Client: The target is L-dopachrome isomerase from Steinernema.

Its sequence: MPLCIIDTNATKFSPDLPARLIVLLAERFNKPEKTVMIEINTKKTFFHRGGAPCAYVQCRALQNISREENAKTAELLNEIVAECLAIHRTRIFIEFVKVKCDDLAVGGNLLENPGAVFEG

The starting minibinder: RRLTEADVARADRLARERLGDPRRRLVRSVRLGRRTVVFAYPGNLVVTATLRGDTLTLSVRERR

Predicted complex (target, then binder):
């Protein structure tokens, strides 16, 4: 963990999107790339000021979630998604969620701390 | 303004100088946006370069 979930009515994405997301999230949340999870859901039905291309992004992490840090992450995340999905920057919505170790289990065990890495 | 190929090459040179090894082999570069690129080097070293105007700001960290 971190986790990035993208829901979009776009039908395809640039092949480099997963790699760019993985590197960004590893950098922003100070975690190894191998701990990053990316889920991309294309061809979703969206109604937001019509049916033009749109994306809703959930960015979930154990640390570095705050107004100041989120502003930095949002700038880069928005640019990557806009470019890779061909979506206008103003039609990309990003929700940041700080996840507590008490609320996240991996391999049946709660995480000990935000920096913990579970080898599975 | 945004990173050109020349800007990326300059950032890589500065990163290797910052790491104390101008000949260090670049393993990978990944552009995160118009002004930001991340470089990976041997030894799990990562350098993030951000362009503001003509100034490159570098951040170094160790990654696995």
């Amino acid at each position: 963990m971190p986790l990035c979930i993208i829901d979009t009515n776009a039908t395809k994405f640039s092949p480099d999107l997963p790699a760019r997301l993985i590197v960004l999230l590893a950098e922003r949340f100070n975690k190894p790339e191998k701990t990053v999870m990316i889920e991309i859901n294309t061809k979703k039905t969206f109604f937001h000021r019509g049916g033009a291309p749109c994306a809703y992004v959930q960015c979930r992490a154990l640390q570095n979630i705050s107004r100041e840090e989120n502003a930095k992450t949002a700038e880069l995340l928005n640019e990557i998604v806009a470019e890779c999905l061909a979506i206008h920057r103003t039609r990309i919505f990003i929700e940041f969620v700080k996840v507590k170790c008490d609320d996240l289990a991996v391999g049946g065990n709660l995480l000990e701390n935000p920096g913990a890495v579970f080898e599975g | 303004r945004r990173l050109t190929e020349a800007d990326v090459a300059r950032a890589d040179r500065l990163a290797r100088e910052r790491l104390g090894d101008p000949r260090r082999r670049l393993v990978r570069s990944v552009r995160l946006g118009r002004r930001t690129v991340v470089f990976a080097y041997p030894g799990n070293l990562v350098v993030t370069a951000t362009l503001r105007g003509d100034t490159l700001t570098l951040s170094v960290r160790e990654r696995r």

Consultant: Every structure and outcome here is computed, and none comes from a binding measurement.

Client: The first candidate carries the swap G33H, in the binder's first strand. How does it fare?

Consultant: Gly33 has no contacts to describe, because the starting design cannot be placed reliably on the target. The swap is computed to be unfavorable. With histidine the placement is still uncertain, so contacts cannot explain the loss. The starting design stays as the template for further swaps.

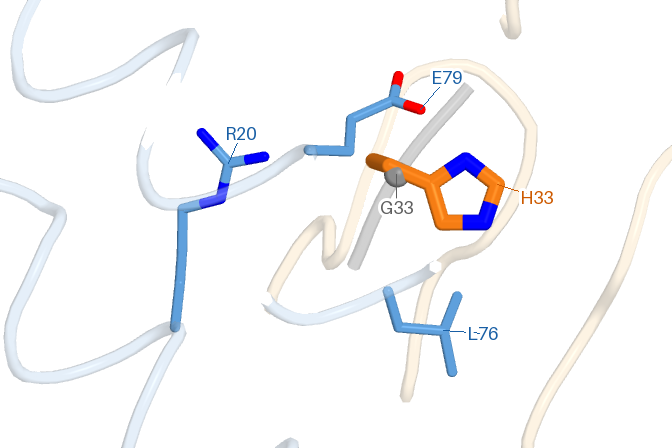
G33H with target Arg20, Leu76 and Glu79; close-ups show the old side chain in gray, the new one in orange and target residues in blue. These views use one predicted model apiece and draw its polar contacts as dashes; the description keeps to bonds found in a majority of the models.

Client: What about A40F, in the second strand?

Consultant: Ala40 likewise has no dependable contacts. This candidate is superior by the score and becomes the template. The binder now takes a defined position, with its Phe40 against target Val23. The large ring probably covers a hydrophobic spot that alanine's methyl group cannot reach.

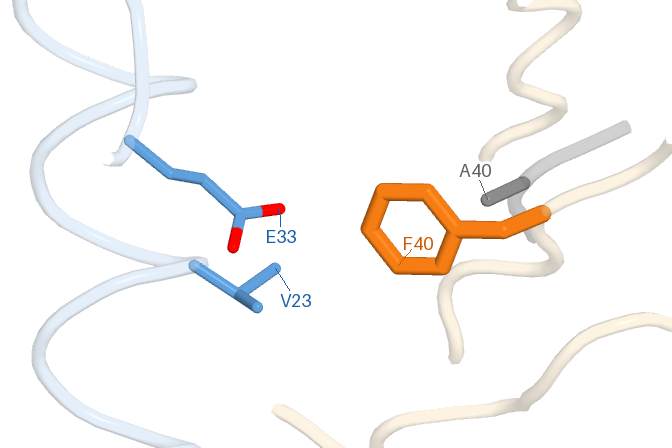
A40F with target Val23 and Glu33.

Client: And L32F, in the first strand?

Consultant: Binder Leu32 rests against target Val23, Leu24 and Ile80. The swap is computed to be strongly unfavorable, so leucine stays. The model no longer settles on a bound arrangement, which suggests that a broad, rigid ring is too bulky for this nonpolar patch.

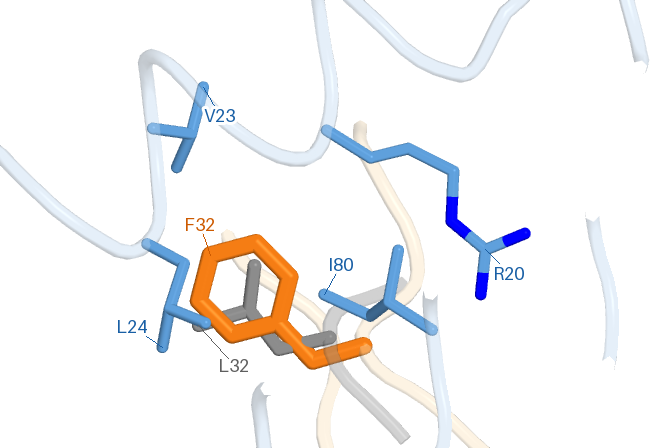
L32F with target Arg20, Val23, Leu24 and Ile80.

Client: What does R34Y do in the loop after that strand?

Consultant: Binder Arg34 lies against target Glu79 and hydrogen-bonds to it through the backbone. Tyrosine is superior by the score and joins the template. It keeps both contacts, while binder Arg31 gains a salt bridge to target Glu83 and comes near the similarly charged target Arg20. Any benefit may be indirect, since the contacts at position 34 are unchanged.

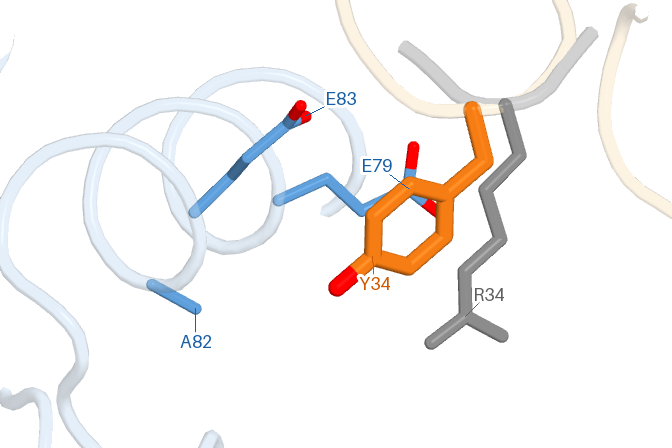
R34Y with target Glu79, Ala82 and Glu83.

Client: How does G33S compare with this template?

Consultant: Binder Gly33 now just grazes target Arg20, Glu79 and Ile80. By the score, serine is far inferior and is dropped. The binder loses its defined placement. As histidine also does poorly, this position may need glycine's lack of a side chain, or the backbone angles that glycine allows.

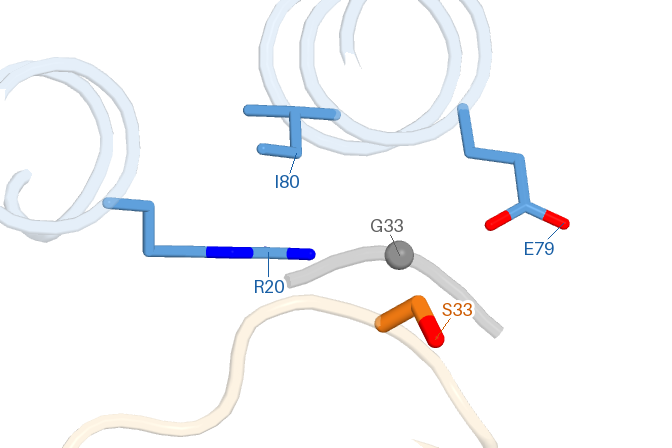
G33S with target Arg20, Glu79 and Ile80.

Client: R61E reverses a charge in the fourth strand. What follows?

Consultant: Binder Arg61 forms a salt bridge with target Glu27. The candidate comes out about level, and the template keeps arginine. The new Glu61 puts a negative charge beside target Glu27, but binder Arg63 takes over the salt bridge, which may offset the repulsion.

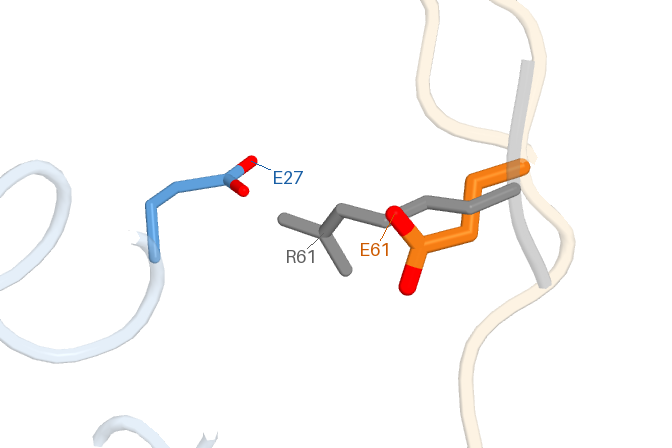
R61E with target Glu27.

Client: What happens with L32I?

Consultant: In this template, binder Leu32 touches target Val23 and Leu24. The swap is computed to be favorable and is carried forward. Ile32 meets the same two residues. Isoleucine matches leucine in size but branches nearer the backbone, so it may suit the strand better while avoiding phenylalanine's bulk.

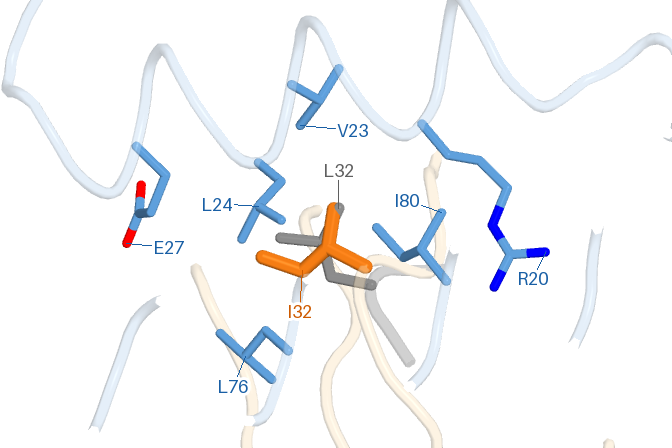
L32I with target Arg20, Val23, Leu24, Glu27, Leu76 and Ile80.

Client: And S59T, in the fourth strand?

Consultant: Binder Ser59 has no lasting contact with the target. The score is essentially unchanged, so serine remains. Threonine finds no partner either, and its extra methyl group presumably adds nothing to the interface.

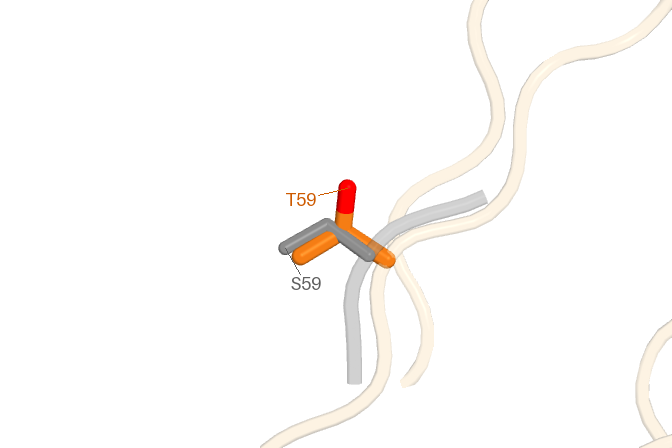
S59T, with no target residue near enough to draw.

Client: R31P puts proline in the first strand. How does that turn out?

Consultant: Binder Arg31 uses its backbone to hydrogen-bond with target Arg20. The swap is computed to be roughly neutral and is not adopted. Pro31 preserves the bond and also leans on that arginine. Proline has no amide hydrogen, so the bond presumably uses the carbonyl oxygen, which either residue can offer.

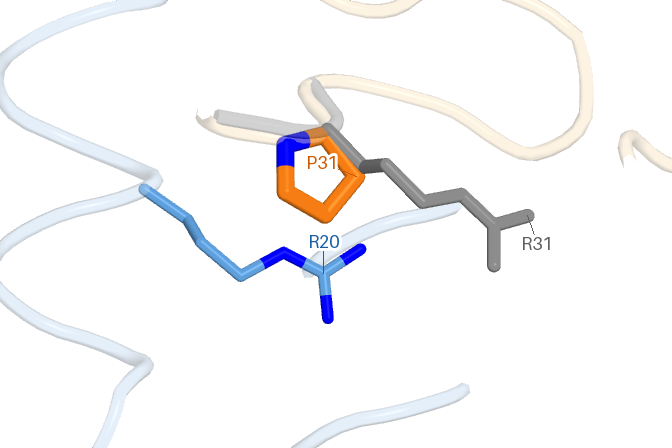
R31P with target Arg20.

Client: What about its neighbor, with V30F?

Consultant: Binder Val30 sits against target Arg20 and Val23. This candidate is far inferior by the score, and valine stays. No reliable complex is predicted with Phe30. The likely cause is crowding where the strand runs close to the target helix.

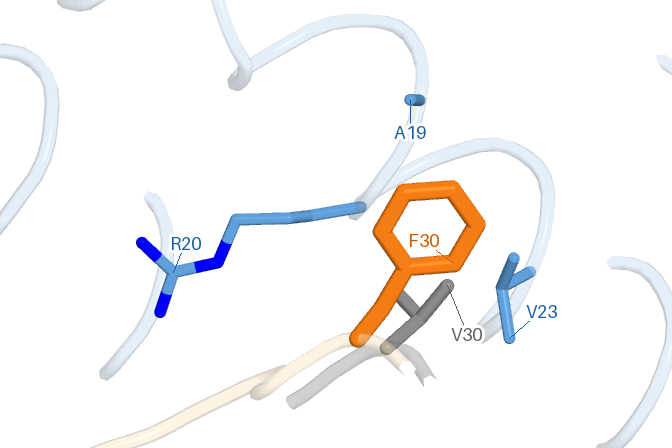
V30F with target Ala19, Arg20 and Val23.

Client: V46N brings a polar group into the third strand. What is the result?

Consultant: Binder Val46 makes no consistent contact with the target. Asparagine is computed to be favorable and enters the template. Asn46 hydrogen-bonds to target Glu27, and binder Arg64 gains hydrogen bonds to the backbone of target Asn30 and Gly115. An amide can donate a hydrogen bond to a carboxylate, as valine's side chain cannot, though the gain may come from both sites.

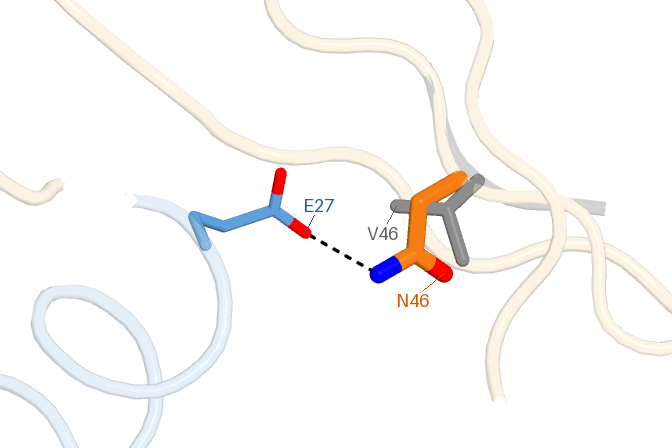
V46N with target Glu27.

Client: How does R64W fare, at the binder's C-terminus?

Consultant: Besides bonding to the backbone of target Asn30 and Gly115, binder Arg64 rests on target Pro32. The swap is computed to be highly unfavorable and is set aside. With tryptophan, the binder's position becomes uncertain. A stiff indole with a single donor probably cannot replace arginine's flexible reach and multiple donors.

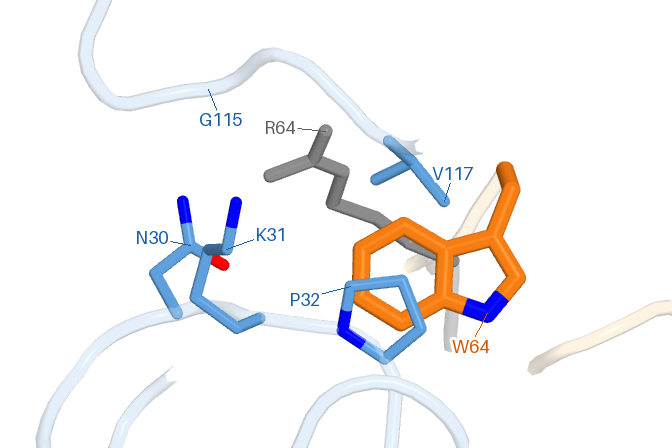
R64W with target Asn30, Lys31, Pro32, Gly115 and Val117.

Client: And R23K, in a binder loop?

Consultant: Binder Arg23 has no regular partner on the target. Candidate and template are about even, so the template stands. Lysine has no partner either, and keeping the same charge outside the interface would be expected to matter little.

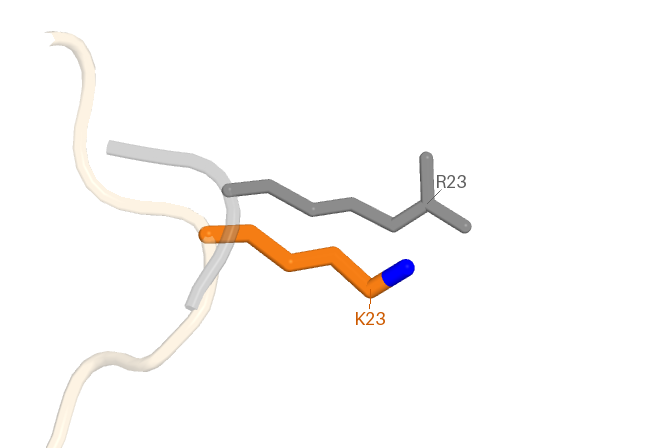
R23K, with no target residue within drawing range.

Client: Y34R restores the starting residue. What does that do?

Consultant: Binder Tyr34 contacts target Glu79 and holds it with a backbone hydrogen bond. The reversal is about equal by the score, and tyrosine is retained. Arg34 makes the same contacts. Elsewhere, binder Arg2 gains a salt bridge to target Glu83, binder Arg64 nears the positive target Lys31, and binder Thr48 loses a hydrogen bond to target Glu27. These shifts may cancel, and tyrosine's earlier advantage seems to depend on the surrounding sequence.

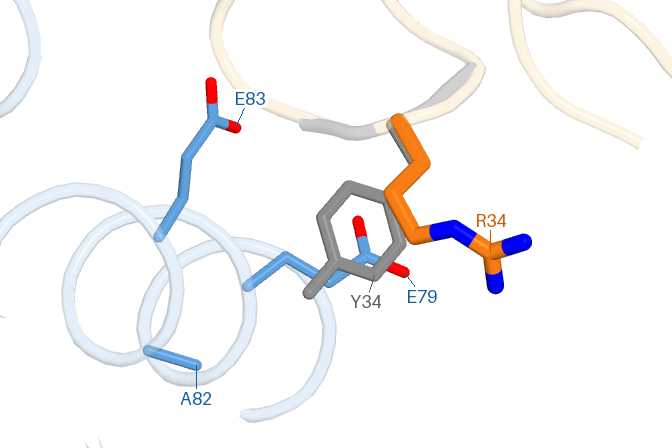
Y34R with target Glu79, Ala82 and Glu83.

Client: What about R35W, in the same loop?

Consultant: Binder Arg35 has a salt bridge to target Glu75. By the score, tryptophan is greatly inferior, and it is not kept. Trp35 lies against target Glu79, but the salt bridge is gone. A neutral ring appears to be a poor trade for a positive charge on this acidic helix.

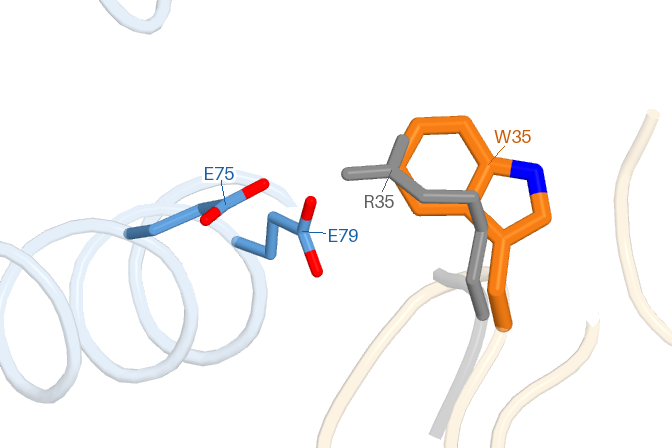
R35W with target Glu75 and Glu79.

Client: And R35K?

Consultant: The starting point is again binder Arg35 paired with target Glu75. The swap is computed to be unfavorable, though less so than tryptophan, and arginine stays. Lys35 holds no stable contact with the target. Charge alone seems insufficient, and arginine's longer reach and forked guanidinium group may be what secures the pair.

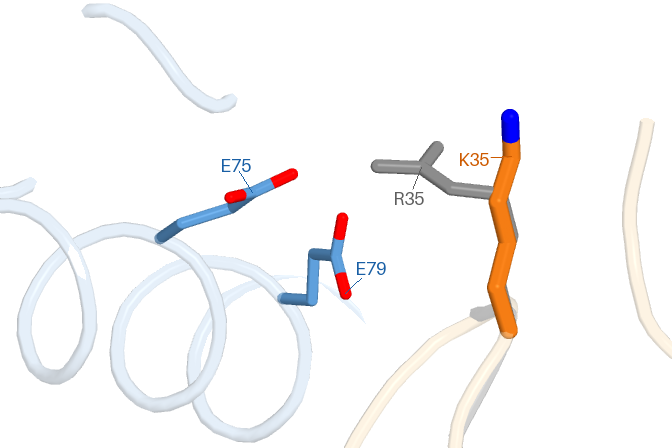
R35K with target Glu75 and Glu79.

Client: How does R31P do on the present template, which has Asn46?

Consultant: Binder Arg31 still has its backbone hydrogen bond to target Arg20. Here proline is superior by the score, and the candidate becomes the template. Pro31 keeps that bond, while binder Arg64 moves near the like charge of target Lys31. Those contacts do not explain the gain. Proline may stiffen the backbone in a way that helps only once Asn46 is present.

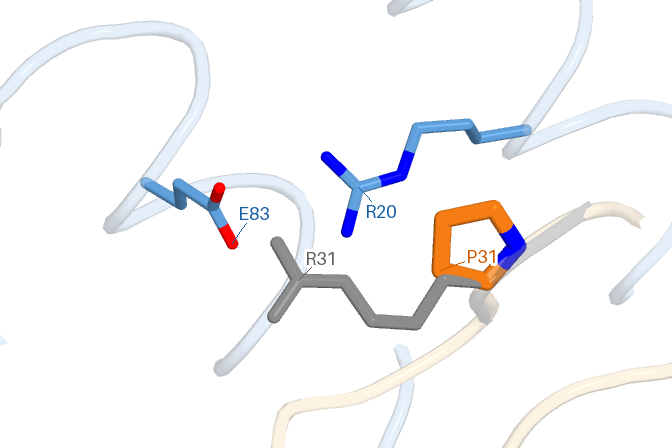
R31P with target Arg20 and Glu83.

Client: What does E62V do in the fourth strand?

Consultant: Binder Glu62 only brushes target Asn30. The swap is computed to make little difference, and glutamate remains. Val62 touches that residue just as lightly, suggesting that neither side chain contributes much to the interface.

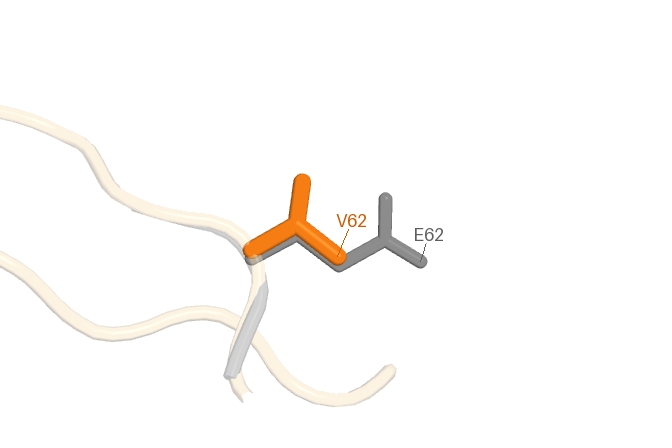
E62V, with no target residue close enough to show.

Client: Which design is best overall?

Consultant: The one carrying R31P, L32I, R34Y, A40F and V46N. It is far superior to the start by the score, and its interface is predicted with confidence.

Its sequence: RRLTEADVARADRLARERLGDPRRRLVRSVPIGYRTVVFFYPGNLNVTATLRGDTLTLSVRERR

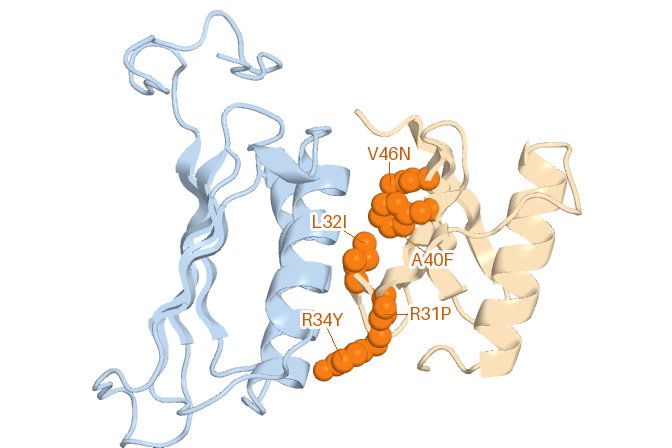
The whole final complex, with the target in pale blue, the binder in pale orange and the side chains that differ from the start as orange spheres.

Client: So what does this target want from a binder?

Consultant: The predictions favor a closely fitted hydrophobic center on target Val23 and Leu24, supplied by binder Val30, Ile32, Val38 and Phe40. An aromatic ring suits position 40, compact branched side chains suit 30 and 32, and glycine suits 33.

Around that center, they favor arginines and hydrogen-bond donors facing the target's acids. Binder Arg35 pairs with target Glu75 and Glu79, and binder Asn46 and Arg61 engage target Glu27, although Arg61 appears replaceable when a nearby arginine steps in. Binder Arg2 and Arg28 pair with target Glu83 and Glu33, respectively, but no swap tests them. Binder Arg64 reaches the backbone of target Asn30 and Gly115.

Binder positions 31 and 34 bond through their own backbone to target Arg20 and Glu79, and the preference for proline and tyrosine there depends on context. The predictions argue against phenylalanine at binder positions 30 and 32, serine or histidine at 33, tryptophan at 35 or 64, and even lysine in place of Arg35.